Mutating a nanobody against the NTP pyrophosphohydrolase MazG

The target is a protein from Actinomycetes containing a putative MazG catalytic core domain, with this sequence: MRQRPENRPPVWPTLAALVDWLNTANGSGERETSLRLLKLVEEAGEVASAYAGAVGQNPRKGRTHTYKDVADELCDVALTALVALHSFVPDPEGHFAARLAHVSARVGVQASTEETP

The starting binder is a nanobody (VHH) of 125 residues: QVQLQESGGGLVQPGGSLRLSCAASGFTFSDYAMSWVRQAPGEGREWVSYILTDGDTTYYADSVKGRFTIARDNVKNTLYLLMDSLKSDDTAVYYCARLSNNPVDFHFRHLKFVWGQGTQVTVSS

Structure prediction before any mutation:
């Protein structure tokens, strides 16, 4: 049986559209930029809460979360950071790609897939 | 009630052109970025294009760049997709879409899209 996966939403166009929507509703000045950065801290806290809930860290509460909840919160952190990135650079996709290339070069991930001995 | 109504689909030969329209009502159209999304038979949905609220900033899937043009008329509350140089791979139901979240306290876990009912485009020799 041949299935294509559900269409993966296009990350950067979707983030750009979302940022445009947020800017239209909330503005894009320094106060809004600060709130988007504070949102990142909030989302990081939700990862910690989800993990504590997944492992039952509070025995009185038991297991209130799943590892899927942790994964979802981690994705929300990443997406929140990328939304905030739009406030600081004119080309967020290019900036992120350059950053990834820098990291990849440092650890050698860009080595050729074909090598001649 | 938010309503999105697509039209303009049809049967066309490869290399042909079509213009899709999406009439929007029940919301302040000019406040939302708008999208076209398509779904081929037996496939998942594939994003085609975005246009931002300014009407000038546009994004396209690589598969349609240079052939499709998205546009909007914020006075008539209408979204458009001009499709040129159509290929058999463009055969799909085309939907327009917009975001449905509250932007003031935004969370990705609450992100939803509102969709129209779609218009069929068939490219066949």

Numbering runs sequentially along each chain, without an antibody scheme. Every structure and outcome here comes from prediction, with nothing measured.

The site is mostly helical. The target stretch from Pro13 to Ala25 offers nonpolar surface, including Ala17, Leu18 and Trp21, interspersed with polar Thr14, Asp20 and Thr24. All three binder loops, CDR1, CDR2 and CDR3, rest on it. CDR3 also reaches target Leu79 and Val83, as well as Lys39 and an acidic cluster of Glu43, Glu73 and Asp76, while the framework meets the target's N-terminal loop. Each variant is built on and compared with the current lead, initially the starting design.

The first variant combines Ala33Arg in CDR1 with Phe106Tyr in CDR3 and is disfavored by the calculation. In the lead, Ala33 sits against target Ala17, and Phe106 lies among target Leu18, Trp21 and Leu22. A long charged side chain or an added hydroxyl could suit such nonpolar surroundings poorly, but the variant cannot be placed reliably on the target, so its contacts are unknown.

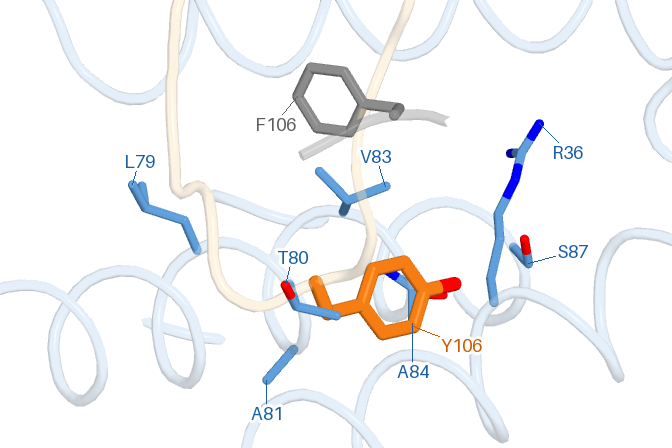
Phe106Tyr is overlaid on the earlier design's pose near target Leu79, Thr80 and Val83, with the old side chain gray, the new one orange and target residues blue. The close-ups each come from a single predicted structure, whose polar contacts are dashed; the text follows the consensus of the predictions, so the two can differ.

Asp105Ser, in CDR3, scores about level with the current lead and is not kept. Neither aspartate nor serine holds a persistent contact with the target, and simply removing the negative charge here seems to achieve little.

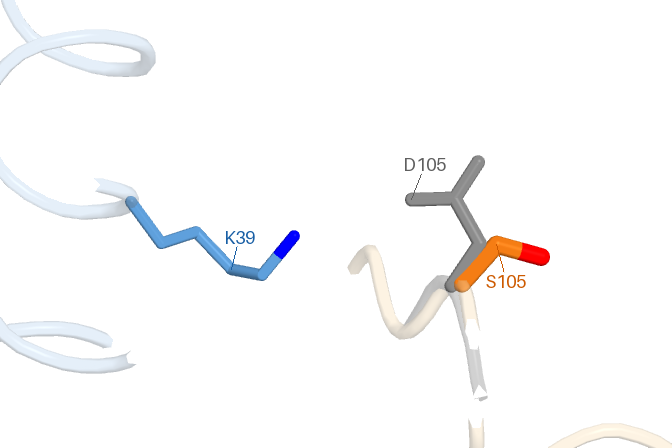
Asp105Ser is shown with target Lys39.

Ser100Gly with Asp105Asn, both in CDR3, scores far above the current lead. Neither original residue engages the target steadily, whereas Asn105 hydrogen-bonds to target Lys39 and Gly100 grazes target Trp21. Binder Leu111 replaces Asn101 in packing against that tryptophan, and binder Arg109 loses its salt bridge to target Asp76. Glycine may let the loop settle into a shape that presents the new amide to the lysine, although the two contributions cannot be separated. Both mutations are carried forward.

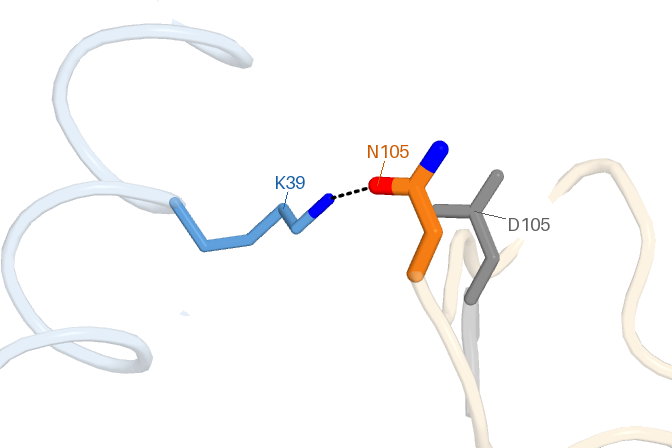
Asp105Asn is shown with target Lys39.

Pairing Tyr50Thr in CDR2 with Gly100Met has a large negative predicted effect. Tyr50 covers target Pro13, Thr14 and Ala17 and hydrogen-bonds to Thr14, while the shorter threonine only brushes Ala17. Met100 finds no lasting partner, and the bond from binder Asn105 to target Lys39 disappears. Lost aromatic coverage, a disturbed CDR3 or both could be responsible.

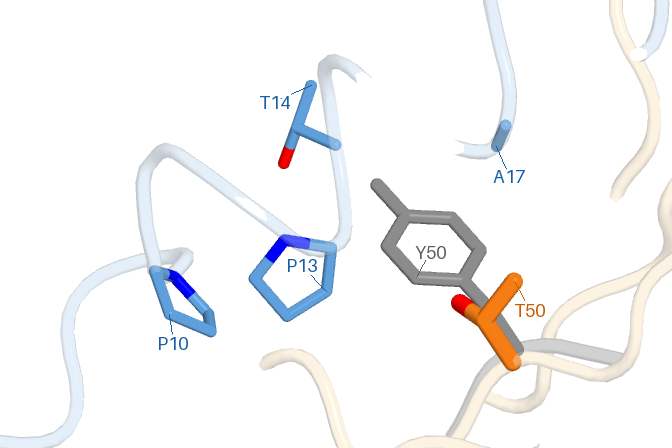
Tyr50Thr appears beside target Pro10, Pro13, Thr14 and Ala17.

The variant with Asp31Asn in CDR1 and Asn101Met in CDR3 scores below the current lead. Residue 31 rests on target Thr24 in either form, and Met101 lies against target Trp21, which the asparagine only skims. That looks like a gain in packing, so the contacts do not explain the result.

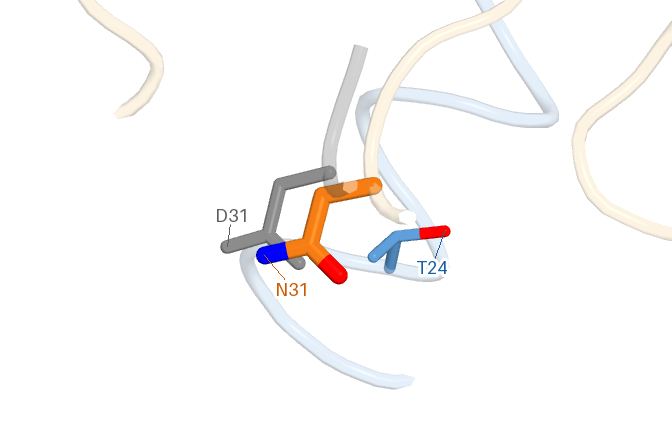
Asp31Asn is drawn next to target Thr24.

Tyr32Phe, in CDR1, leaves the prediction essentially unchanged, and the lead stays. Both rings lean on target Trp21. Because the mutation removes only a hydroxyl, it suggests that this group adds little to the contact.

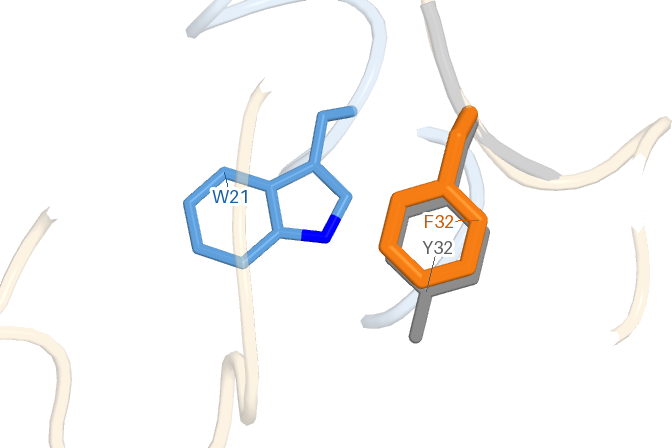
Tyr32Phe is shown beside target Trp21.

Tyr50His, on its own, is predicted to destabilize the complex greatly. Histidine still touches target Pro13 and Ala17, but loses both the packing and the hydrogen bond at Thr14. Farther away, binder Phe108 parts from target Val83. This variant isolates position 50, where a smaller polar ring apparently lacks the reach to stand in for tyrosine.

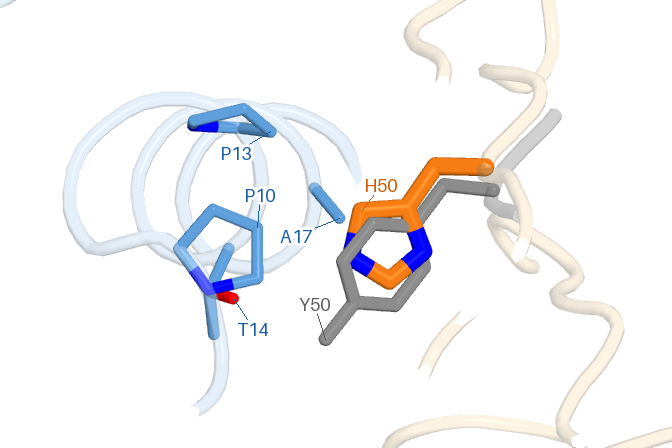
Tyr50His appears with target Pro10, Pro13, Thr14 and Ala17.

Leu99Ile together with Asn101Gly, both in CDR3, is favored by the calculation. Isoleucine meets target Ala17 and Leu18 as leucine does, and residue 101 remains at the edge of target Trp21, so the contacts reveal no clear cause. A branched side chain that fits more snugly and a backbone that turns more freely are both plausible. The pair becomes part of the current lead.

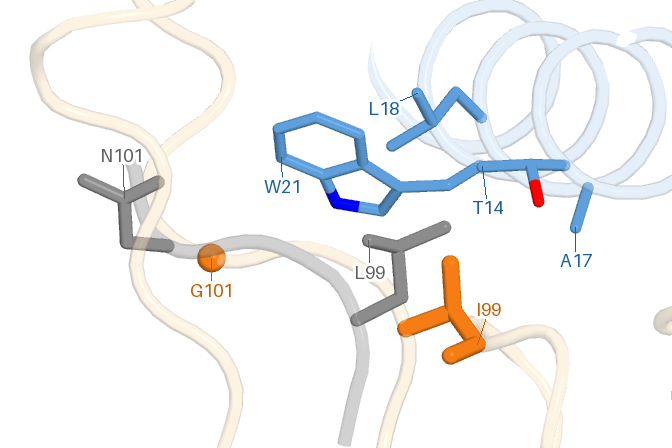
Leu99Ile and Asn101Gly are shown with target Thr14, Ala17, Leu18 and Trp21.

For Tyr50Asn with Asn102Trp in CDR3, the predicted effect is negative. Asn50 hydrogen-bonds to the backbone of target Pro13 but gives up the tyrosine's packing and its bond to Thr14. Trp102 settles against target Leu18 and Trp21, where asparagine hardly reaches. Meanwhile binder Ile99 leaves target Leu18, and binder Pro103 leaves target Trp21 and Ala25, so the new ring may largely be displacing its neighbors.

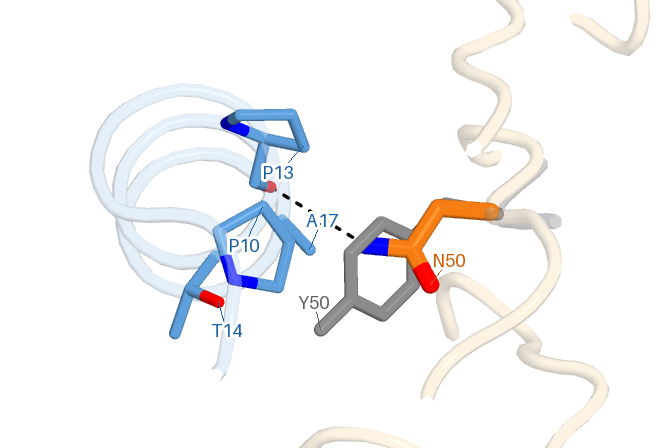
Tyr50Asn is drawn with target Pro10, Pro13, Thr14 and Ala17.

Combining Tyr50Asn with Phe108Lys in CDR3 is strongly disfavored. Asn50 makes the same trade as before. Phe108 occupies a hydrophobic patch formed by target Leu18, Leu79 and Val83, whereas lysine finds no stable contact, and binder Asn105 and His107 both lose their hydrogen bonds to target Lys39. Exchanging a well-packed ring for a charge probably adds to the cost at position 50.

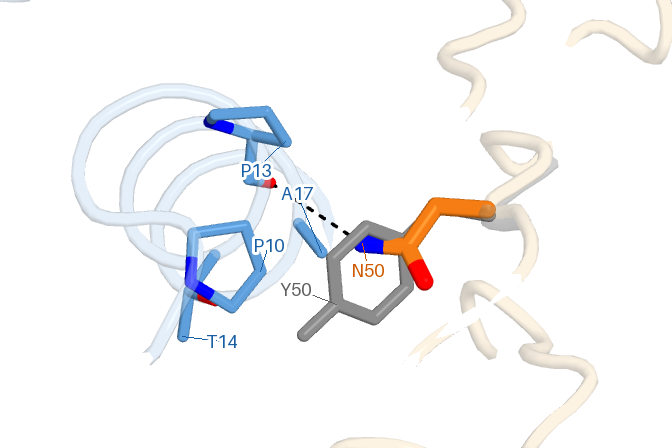
Target Pro10, Pro13, Thr14 and Ala17 are shown around Tyr50Asn.

Asp31Asn, now alone, is neutral in the calculation and is not adopted. The contact with target Thr24 persists without the charge. This hints that Asn101Met is the costly half of the earlier pair, although the lead has changed in between.

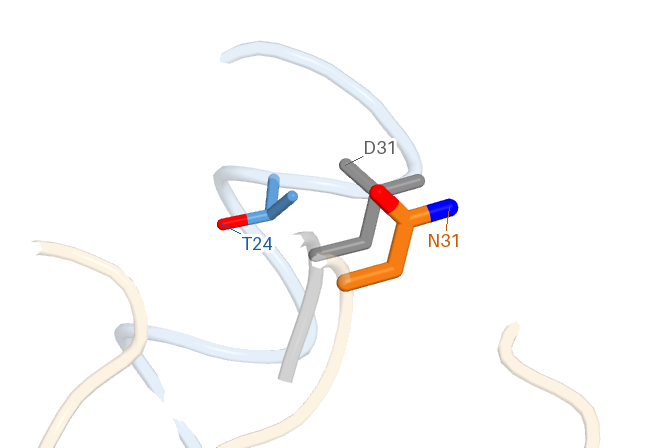
Asp31Asn appears alongside target Thr24.

Leu52Tyr in CDR2, paired with Gly101Phe, scores far below the current lead. Tyr52 keeps the leucine's contacts with target Ala17 and Asp20, adding Ala16 and a hydrogen bond to the Pro13 backbone, while Phe101 presses on target Trp21. However, binder Trp47, Tyr59 and Ile99 lose their contacts with target Pro13, Ala16 and Leu18, respectively. The larger rings may shift the binder out of its fit, a reminder to look beyond the mutated residue.

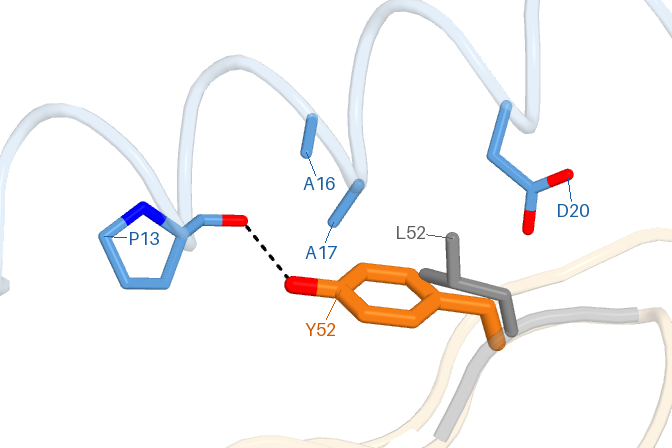
Leu52Tyr is shown with target Pro13, Ala16, Ala17 and Asp20.

Gly100Ser with Gly101Gln is predicted to destabilize the complex. Ser100 loses the glycine's light touch on target Trp21, Gln101 makes only marginal contact there, and binder Ile99 shifts from target Ala17 to Trp21. The added side chains gain almost nothing directly and may restrict a turn that glycines make easily.

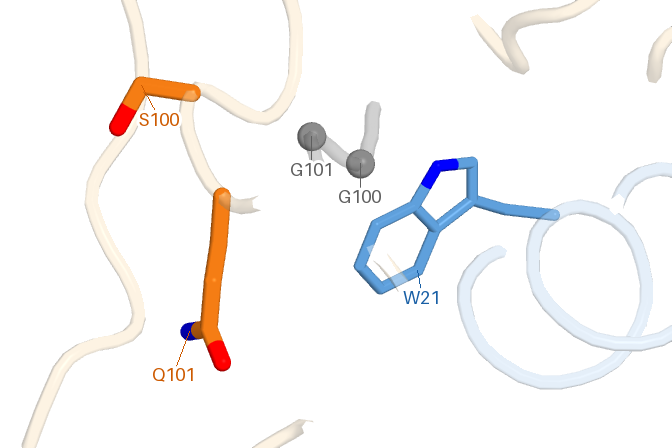
Gly100Ser and Gly101Gln are drawn near target Trp21.

The calculation disfavors His107Thr combined with Phe108Arg in CDR3. His107 hydrogen-bonds to target Lys39 and Glu43, whereas threonine simply rests against target Asp76. Arg108 abandons the hydrophobic patch for salt bridges with target Glu73 and Asp76. Charged groups must shed water to pair, so these bridges may not repay the lost packing and hydrogen bonds.

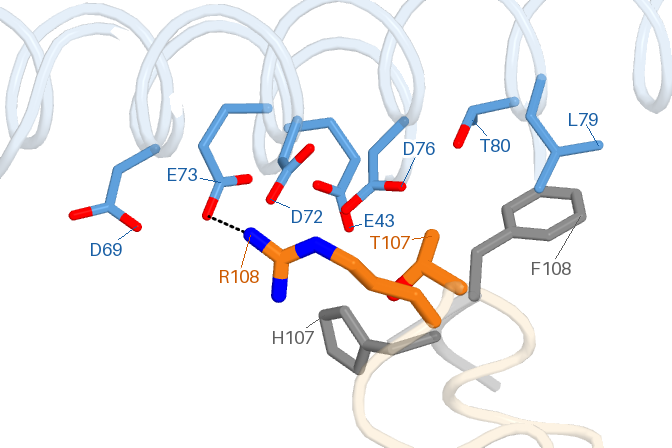
His107Thr and Phe108Arg appear with target residues including Glu43, Glu73, Asp76 and Leu79.

Tyr59Pro in CDR2 with Arg109Tyr in CDR3 has a negative predicted effect. Proline keeps the contact with target Pro13 but loses Ala16. In the current lead, Arg109 forms salt bridges with target Glu43, Glu46, Glu73 and Asp76, while tyrosine merely grazes Asp76. Removing a positive charge from so acidic a region is a likely cost, though the proline may contribute too.

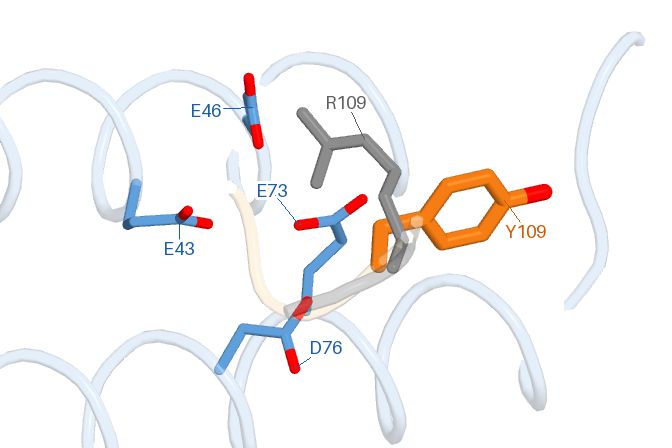
Arg109Tyr is shown with target Glu43, Glu46, Glu73 and Asp76.

Gly101Ile alone scores far below the current lead. Isoleucine makes fuller contact with target Trp21, but CDR3 rearranges: binder Ile99 yields target Leu18 to binder Phe106, and binder Phe108 loses target Val83 while meeting Asp76. The variants carrying methionine, phenylalanine or glutamine at 101 also score below their leads, which suggests that room or backbone freedom matters more here than added packing.

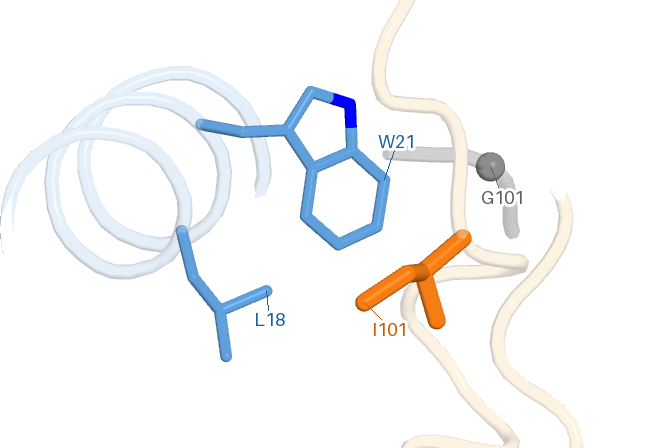
Gly101Ile is drawn beside target Leu18 and Trp21.

Ala33Pro, in CDR1, is predicted to stabilize the complex. Proline retains the contact with target Ala17 and extends to Trp21. In the framework, binder Glu43 gains a salt bridge to target Arg4, and the backbone of binder Arg45 bonds to target Asn7, although CDR3 gives up some contacts with target Leu18, Lys39 and Val83. The compact ring probably fills a small nonpolar space and may stiffen the loop. This variant becomes the current lead.

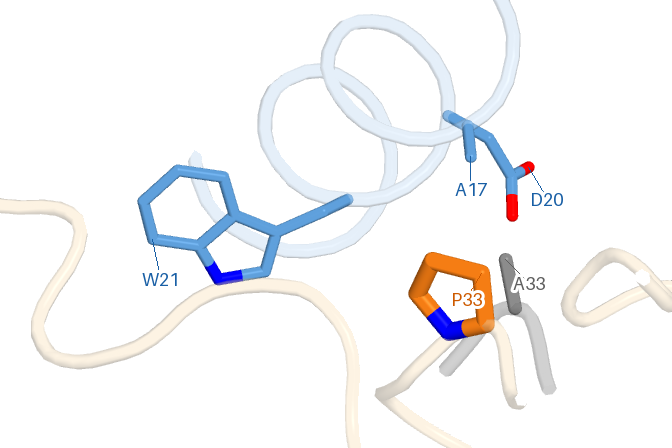
Ala33Pro is shown with target Ala17, Asp20 and Trp21.

The best design overall carries Ala33Pro, Leu99Ile, Ser100Gly, Asn101Gly and Asp105Asn. It scores far above the starting design, and its interface is predicted with confidence.

Its sequence is: QVQLQESGGGLVQPGGSLRLSCAASGFTFSDYPMSWVRQAPGEGREWVSYILTDGDTTYYADSVKGRFTIARDNVKNTLYLLMDSLKSDDTAVYYCARIGGNPVNFHFRHLKFVWGQGTQVTVSS

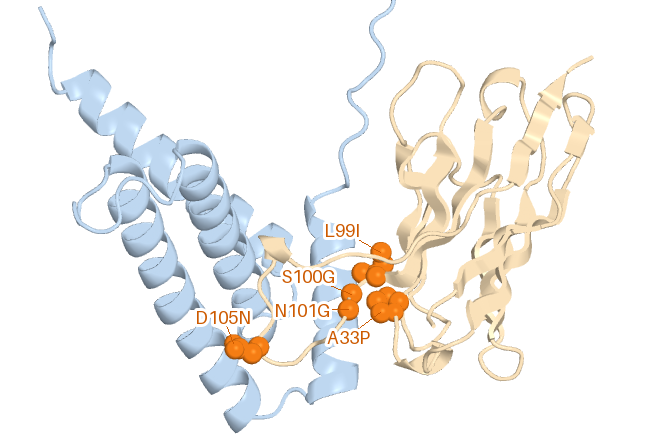
The whole final complex is shown with the target pale blue, the binder pale orange and the side chains that differ from the start as orange spheres.

Against this target, the predictions favor close nonpolar coverage of the helix bearing Pro13, Ala17, Leu18 and Trp21. The clearest preferences on the binder are tyrosine at 50, which both packs and hydrogen-bonds to target Thr14, and compact proline at 33. Either tyrosine or phenylalanine serves at 32, and position 31 needs no charge.

In CDR3, the predictions favor glycine at 101. On evidence from paired mutations only, they also favor isoleucine at 99, glycine at 100, asparagine at 105, a hydrogen-bonding histidine at 107, phenylalanines at 106 and 108 for the hydrophobic surface, and arginine at 109 facing the target's acidic cluster. They argue against shortening binder Tyr50, adding bulk at the two glycines, or placing charge where Phe108 packs. A new contact alone is a poor guide, since several disfavored variants gain one while neighboring residues lose theirs.